Mutations in a nanobody modelled against a bacterial DUF1905 protein

A phenylalanine on a short helix marks one end of this site on a bacterial DUF1905 domain-containing protein. The site continues across neighbouring strands and loops, which present lysines, threonines and tryptophans. The binder is a 120-residue nanobody (VHH). All structures and binding outcomes here are computational estimates, and none has been measured.

Target sequence: MTSKITSGPYSKYKFRGHVWKHKGHGGWFFVTLPRSLSLKIRKDHGLSEEGWGRLKATAKLGKTSWATAIWYDSKVQSYLLPLKASVRRFEGIESKAIVSLELKFEMADRQ

Starting binder: EVQLVESGGGLVQAGGSLRLSCAASGFTISGAHTTWYRQAPGKEREWVAAINSSGDTRYADSVKGRFTISRDNSKNTVYLQMNSLKPEDTAVYYCNVDPNSYDNPFAEYWGQGTQVTVSS

A model of the two together, with the target as the first chain:
Amino acid sequence: MTSKITSGPYSKYKFRGHVWKHKGHGGWFFVTLPRSLSLKIRKDHGLSEEGWGRLKATAKLGKTSWATAIWYDSKVQSYLLPLKASVRRFEGIESKAIVSLELKFEMADRQ
Amino acid sequence: EVQLVESGGGLVQAGGSLRLSCAASGFTISGAHTTWYRQAPGKEREWVAAINSSGDTRYADSVKGRFTISRDNSKNTVYLQMNSLKPEDTAVYYCNVDPNSYDNPFAEYWGQGTQVTVSS
């Protein structure tokens, strides 16, 4: 289930995703955003992307909010969200879990 | 340069108390996620207490009710108050900090550890 909520100076997006471990990125954990949500985010915020398709965000899972980024993966046409060890430990998240996440992006001045 | 310095360890009798400190420099601890770990000889490292950026706390079952994690932003320091200590709490205690930074969302830092020894 995917939704967009705009409040004040931020765009906020909610989604559910499967946690998976990437073998090629030092064994770090990720959630792939739904493709349709990724397209909406890229339409809304794509001009703010940095190198490697990086878009800064604030994520929330359970009680934990953290500074992060998402990276666009053109092969799957979706953003990847890293799920840090500190967040996984605090929230008790294991591989293959399904998690509910919120992402916030600051509104870009040049929009 | 980021540094984490643990202190406050030592030798204590069972039933006693110690307060460990993790003093940070090079970044602000108030927005970070901090976890205390411990490692006894010949055992795997295990987490014991955590405090997130919002100040919410979690504890391992083995220390719940006896240990309290807290943060003093004015001293850029996280504490672990350990009460009712048991011989099985004997370990090197490590501070692990995720600076919660947009620039490097994968960063984490470790202190060098402080020894806690609980005698019966």

Numbering is sequential along each chain rather than following an antibody scheme. Mutations are always in the binder, and target residues are labelled as such. Initially, the binder's CDR2 loop lies against target Phe90 and Thr64, and CDR1 meets target Trp66 and Ser86. CDR3 reaches from target Lys56 to Lys84 and the Trp28/Trp71 pair. Each variant is built on the running best, at first the starting binder, and ranked against it for predicted binding.

Variant 1. With p.Asn52Tyr in CDR2 and p.Asn100Phe in CDR3, the design ranks far lower. Asn52 normally hydrogen-bonds to target Thr64 and rests on Phe90, while Asn100 lies on target Trp66 and bonds to the Ala67 backbone. Large rings may not fit where these small amides do, but the variant has no reliable pose in which to check.

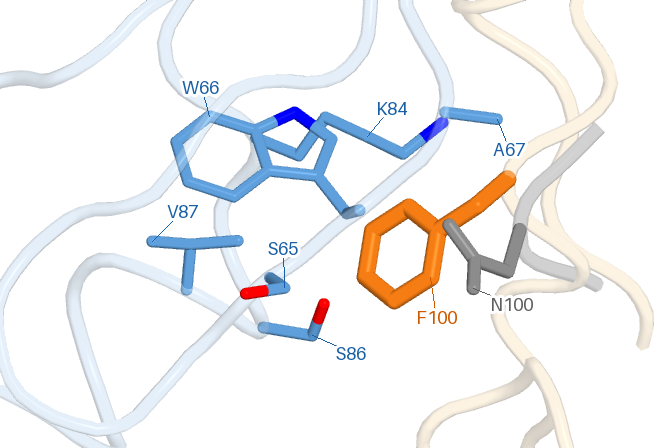
The p.Asn100Phe mutation near target Trp66, Ala67 and Lys84, with the old side chain gray, the new one orange and target residues blue. Dashes in these pictures mark polar contacts in a single prediction; some don't hold up in repeat predictions, and the text doesn't count them.

Variant 2. Combining p.Thr57Leu in CDR2 with p.Phe106Tyr in CDR3 ranks far lower. Thr57 only grazes target Phe90, whereas Phe106 nestles against target Trp28, Trp71 and Pro82. A hydroxyl could be costly in that nonpolar patch, although the binding mode is uncertain and the leucine may contribute.

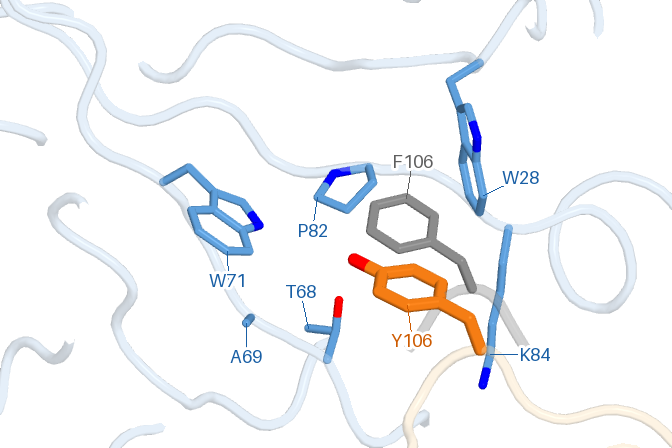
The p.Phe106Tyr mutation beside target Trp28, Trp71 and Pro82.

Variant 3. The pair p.Asn52Ser and p.Asp103Gln also ranks far lower. Serine may be too short to span target Thr64 and Phe90 as Asn52 does, and neutral glutamine cannot reproduce the salt bridge from CDR3 Asp103 to target Lys56. No dependable model of the complex emerges.

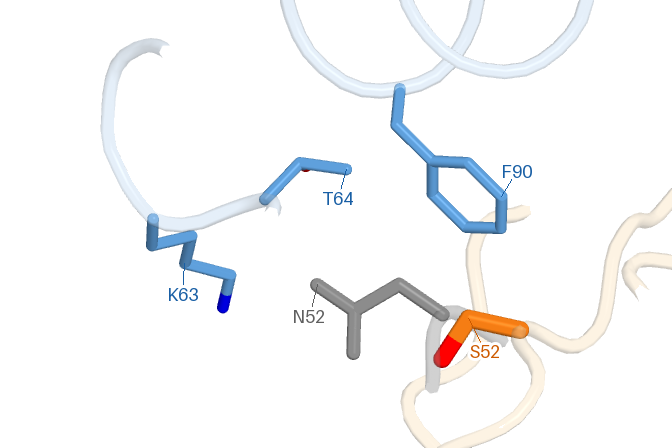
The p.Asn52Ser mutation near target Lys63, Thr64 and Phe90.

Variant 4. Introducing p.Asn52Asp and p.Asn100Asp gives a design that ranks far lower, with its placement unresolved. Aspartate keeps the shape of asparagine but adds charge and lacks a side-chain hydrogen-bond donor. That probably suits the surroundings of target Phe90 or Trp66 poorly. The starting binder remains the running best.

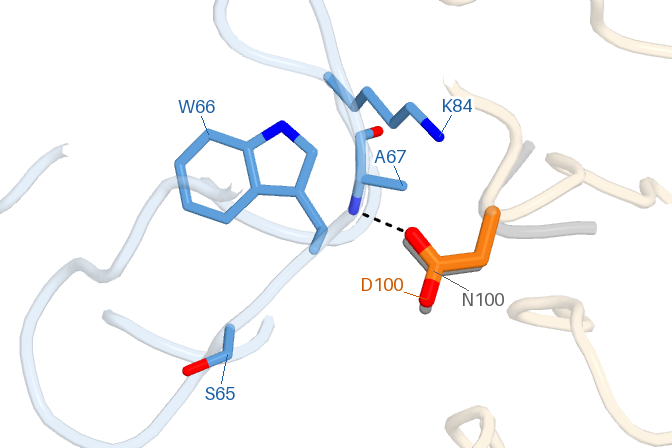
The p.Asn100Asp mutation near target Ser65, Trp66 and Ala67.

Variant 5. The design carrying p.Thr35Gln in CDR1 and p.Asp56Tyr in CDR2 ranks higher. Thr35 has no consistent contact, and the longer glutamine just reaches target Ser86 and Arg89. Tyr56 keeps the aspartate's contact with target Phe90 and adds Lys63, plausibly because a ring packs well against both an aromatic group and a lysine's hydrocarbon stem. Binder Asn52 gains a hydrogen bond to the target Lys63 backbone, while Pro105 leaves target Thr68. Both mutations enter the running best.

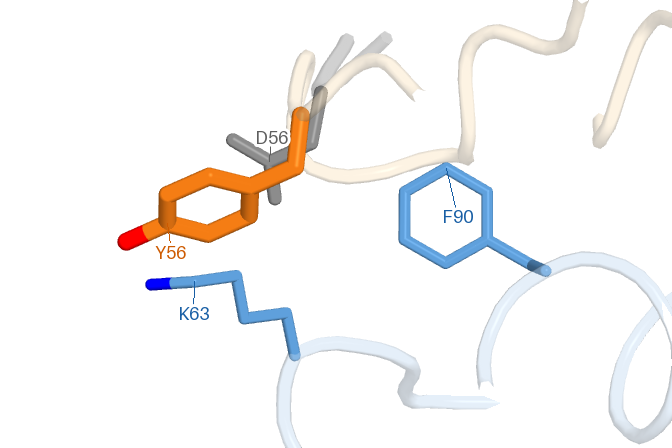
The p.Asp56Tyr mutation beside target Lys63 and Phe90.

Variant 6. Adding p.Thr57Val and p.Arg58Trp in CDR2 ranks lower. Val57 gives up a marginal contact with target Phe90. Trp58 lies on Phe90, as arginine does, and also bonds to its backbone and reaches target Lys63. Binder His33 and Gln35 pick up Phe90, but Tyr56 loses it, suggesting that the two large rings compete for one surface.

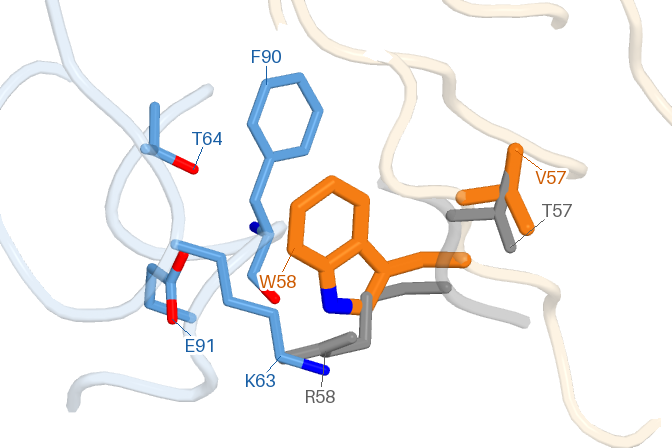
The p.Arg58Trp and p.Thr57Val mutations near target Lys63 and Phe90.

Variant 7. Together, p.Ile51Phe and p.Ser53Asp in CDR2 rank higher. Position 51 makes no lasting target contact with either side chain. Asp53 retains the serine's hydrogen bond to the target Ser65 backbone and now packs on that residue too. Binder His33 gains packing on target Thr64 and a bond to Ser86, while the Asp103 salt bridge to target Lys56 lapses. A closer fit along this strand may explain the rise, and both mutations are kept.

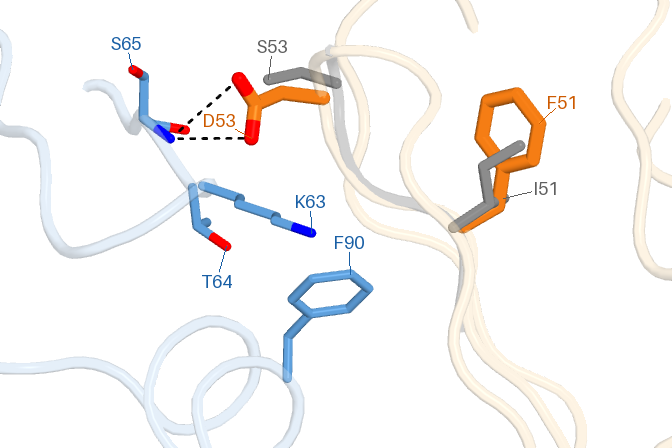
The p.Ser53Asp and p.Ile51Phe mutations near target Thr64 and Ser65.

Variant 8. With p.His33Ile in CDR1 and p.Asn96Thr and p.Glu108Thr in CDR3, the design ranks higher. Ile33 still packs on target Thr64 and Ser86, but drops the histidine's Trp66 contact and its bonds to Ser65 and Ser86. Neither threonine engages the target, ending a light touch from Asn96 and a salt bridge from Glu108, both to target Arg89. Binder Gln35 settles on target Ser86 and Asp53 on Thr64, while binder Asp98 and Asn100 lose packing on target Ser86 and Trp66, respectively. These exchanges do not clearly explain the gain. All three mutations join the running best.

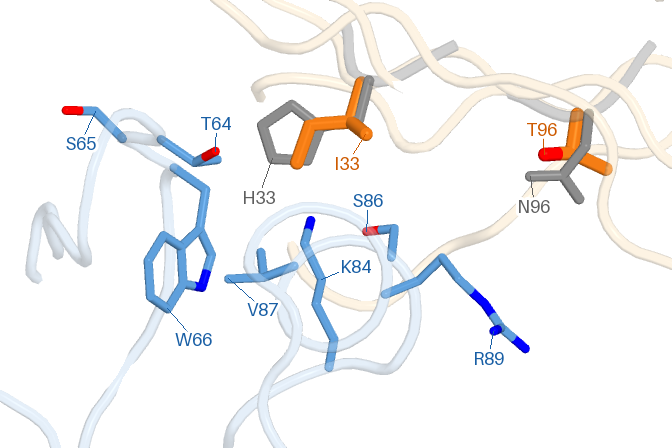
The p.His33Ile and p.Asn96Thr mutations near target Thr64, Ser86 and Arg89.

Variant 9. The CDR2 pair p.Asn52His and p.Arg58Lys ranks far lower. His52 stays on target Phe90 but forms neither of the asparagine's bonds to Lys63 and Thr64. Lys58 also stays on Phe90, shifting its hydrogen bond from that residue's backbone to the backbone of target Arg89. Binder Ile33 moves from target Thr64 to Phe90, and Asp53 loses its Thr64 contact and Ser65 bond. CDR2 appears to be losing its grip on the strand.

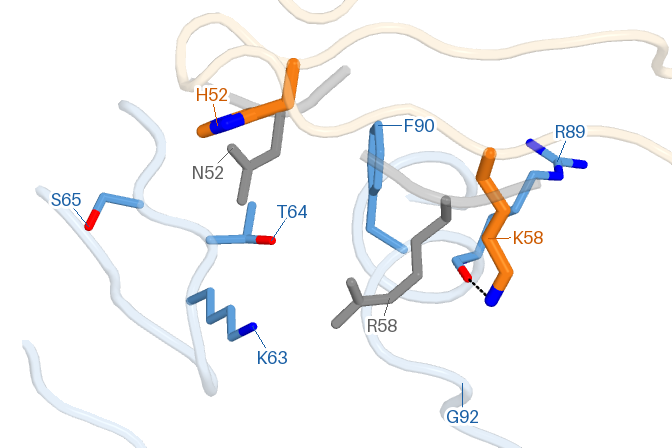
The p.Asn52His and p.Arg58Lys mutations near target Thr64, Arg89 and Phe90.

Variant 10. A design with p.Ala50Tyr in CDR2 and p.Tyr102Glu and p.Phe106Ser in CDR3 ranks far lower and cannot be placed with confidence. Ala50 sits against target Phe90, perhaps leaving little room for a ring. Tyr102 covers target Lys56, Ala57 and Ala67, bonding to Thr58 and, through its own backbone, to Arg54. Removing both this ring and Phe106 probably strips CDR3 of much of its packing.

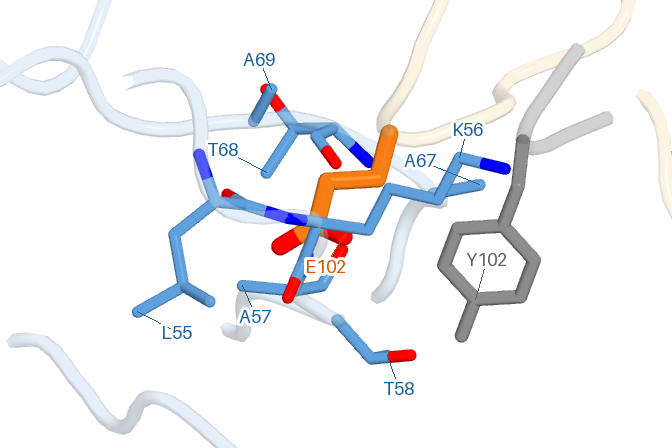
The p.Tyr102Glu mutation, laid onto the earlier design's pose, near target Lys56, Thr58 and Ala67.

Variant 11. Making p.Asn52Asp, p.Ser54Gly and p.Tyr102Phe together ranks far lower. Ser54 in CDR2 only brushes target Lys63, but the other two mutations remove polar groups from bonded positions: the Asn52 amide by target Lys63 and Thr64, and the Tyr102 hydroxyl by target Thr58. With no trustworthy pose, these remain possible causes only.

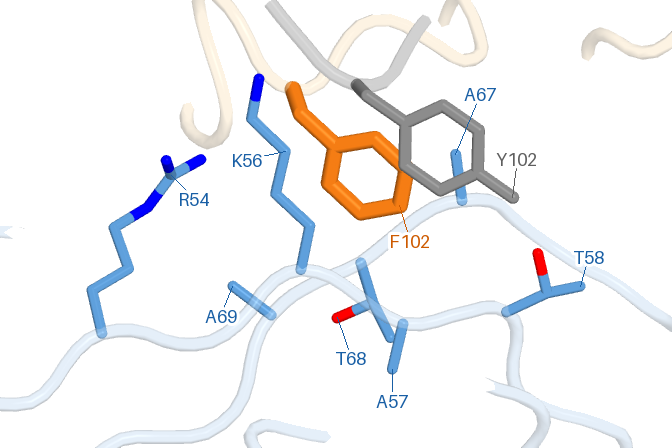
The p.Tyr102Phe mutation, laid onto the earlier design's pose, near target Lys56, Thr58 and Ala67.

Variant 12. The combination of p.Asp53Thr, p.Tyr56Ile and p.Phe106Tyr ranks far lower. Thr53 keeps its hold on target Ser65 but, like binder Ile33, loses Thr64. Ile56 and Tyr106 meet the same target residues as their predecessors, and binder Asp98 regains packing on target Ser86. Such modest contact changes do not account for so large a fall, though Tyr106 also appears in variant 2.

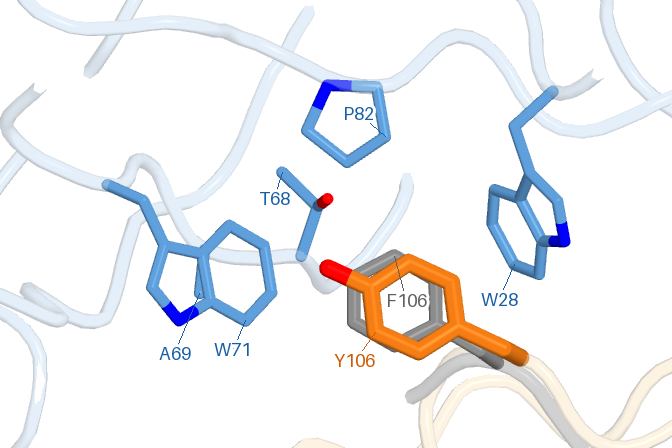
The p.Phe106Tyr mutation beside target Trp28, Trp71 and Pro82.

Variant 13. With p.Gln35Asn and the CDR3 mutation p.Pro99Val, the design ranks lower. Asparagine, one methylene shorter, only skims target Ser86 and Arg89, whereas glutamine packs on Ser86. Position 99 remains at the fringe of target Lys84. Reduced reach or the loss of proline's rigidity could be responsible.

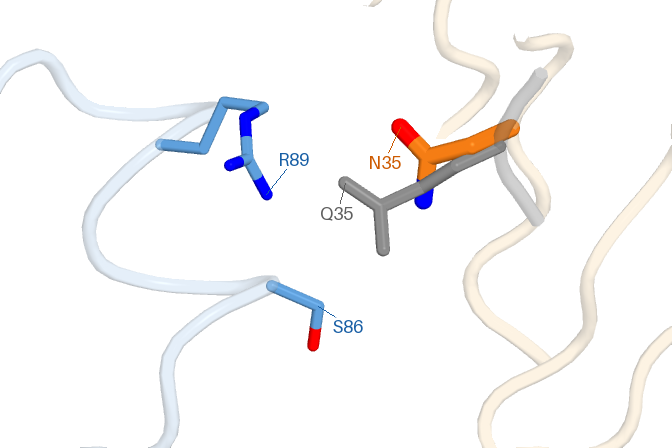
The p.Gln35Asn mutation near target Ser86 and Arg89.

Variant 14. The set p.Ile33Phe, p.Asp53Gly and p.Tyr102Phe ranks lower. Phe33 adds target Phe90 to the isoleucine's contacts, while binder Gln35 loses target Ser86. Gly53 abandons target Thr64 and Ser65. Phe102 preserves the ring's packing but not the bonds to target Thr58 and Arg54. The extra aromatic contact seemingly fails to offset the lost polar ones.

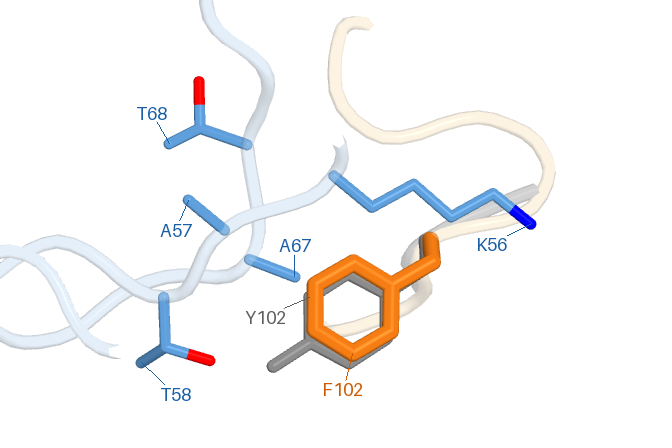
The p.Tyr102Phe mutation beside target Lys56, Ala57, Thr58 and Ala67.

Variant 15. Pairing p.Ile33Leu with p.Tyr102Glu ranks lower. Leu33 touches target Thr64 and Ser86 just as isoleucine does. Glu102 loses all the tyrosine's contacts and brings a negative charge close to target Glu106, making it the likelier cause. Binder Asn100 and Pro105 gain packing on target Trp66 and Ala67, respectively, while Arg58 loses its bond to the target Phe90 backbone.

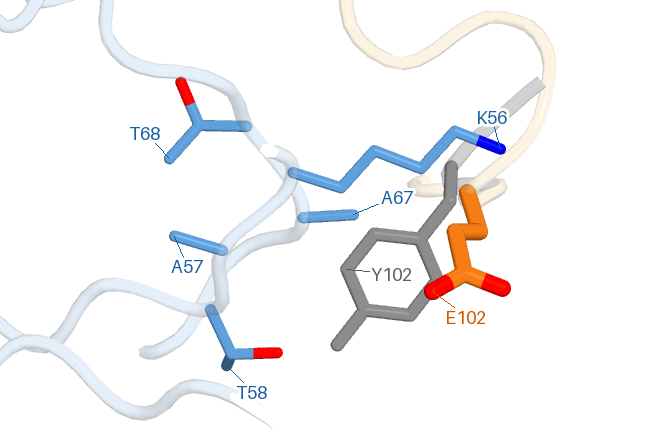
The p.Tyr102Glu mutation near target Lys56, Thr58 and Ala67.

Variant 16. The design with p.Gln35Thr, p.Asp53Leu and p.Pro105Asp ranks far lower. Thr35 no longer reaches target Ser86, and Leu53 exchanges the Thr64 and Ser65 contacts, including the hydrogen bond, for packing on target Trp66. In CDR3, Asp105 stays on target Thr68 but lacks the proline's backbone bond to Lys84. Binder Tyr102 loses target Ala57 and Thr58, and Ile33 loses target Thr64. Despite added packing by binder Asp98 and Asn100, all three loops appear disturbed.

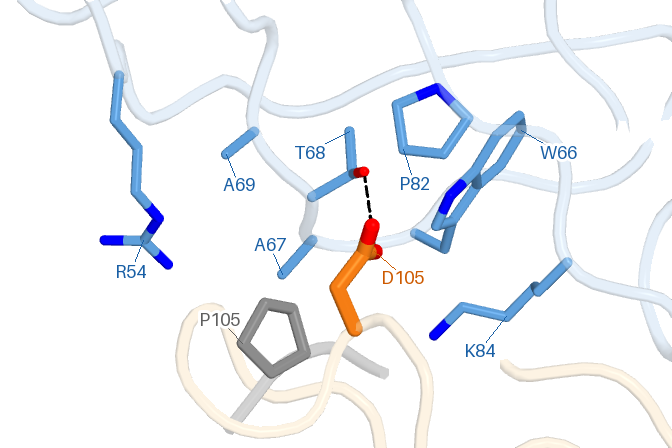
The p.Pro105Asp mutation near target Thr68, Pro82 and Lys84.

Variant 17. Applying p.Tyr102Leu and p.Asp103Asn ranks lower. Of the tyrosine's partners, Leu102 retains only target Ala67. Asp103 forms its salt bridge to target Lys56 in the running best, but neutral Asn103 hardly meets the lysine. Binder Asn100 and Pro105 add contacts along target Ser65 to Ala67, while Ile33 loses target Thr64 and Ser86. Both a broad ring and a complementary charge may matter here.

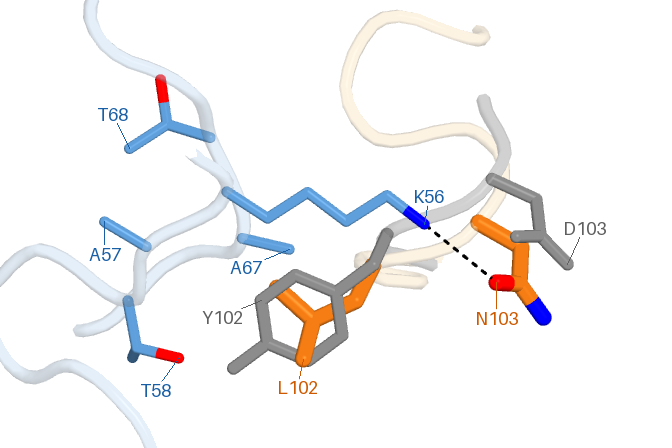
The p.Tyr102Leu and p.Asp103Asn mutations near target Lys56, Thr58 and Ala67.

The best design overall is variant 8, which ranks far higher than the starting binder and has a confidently predicted interface. It carries p.His33Ile, p.Thr35Gln, p.Ile51Phe, p.Ser53Asp, p.Asp56Tyr, p.Asn96Thr and p.Glu108Thr.

Final binder: EVQLVESGGGLVQAGGSLRLSCAASGFTISGAITQWYRQAPGKEREWVAAFNDSGYTRYADSVKGRFTISRDNSKNTVYLQMNSLKPEDTAVYYCTVDPNSYDNPFATYWGQGTQVTVSS

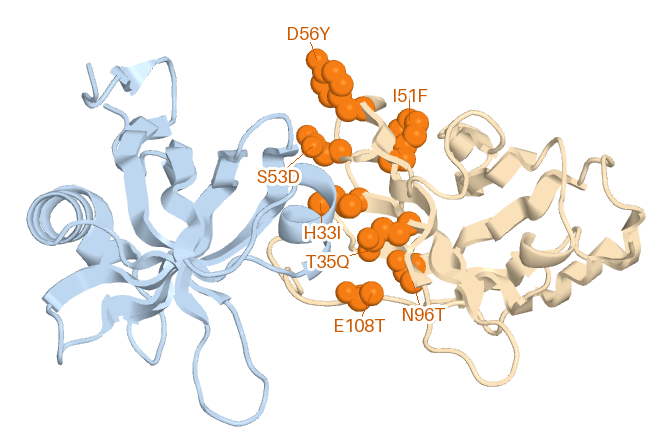
The whole final complex, with the target pale blue, the binder pale orange and side chains that differ from the start as orange spheres.

No mutation is tested alone, so preferences at single positions are inferences. Around target Phe90, the predictions favor small Ala50, aromatic Tyr56 and long Arg58 in the binder. They also favor a neutral amide at binder position 52, bonded to target Lys63 and Thr64, since every variant replacing Asn52 ranks far lower. Binder Asp53 holds the adjoining target Ser65 backbone, while aliphatic Ile33 and far-reaching Gln35 cover target Ser86.

In CDR3, the predictions favor tyrosine at 102, with its ring over target Lys56, Ala57 and Ala67 and its hydroxyl available to Thr58. They favor phenylalanine at 106 against target Trp28, Trp71 and Pro82. Binder Asp98 and Asp103 complement target Lys84 and Lys56, and binder Asn100 and Pro105 bond to the backbone of target Ala67 and Lys84, respectively. The changes to avoid, on this computed evidence, are replacing binder Asn52, removing the ring or hydroxyl at 102, making 106 polar, shortening 35, and crowding further large rings around target Phe90.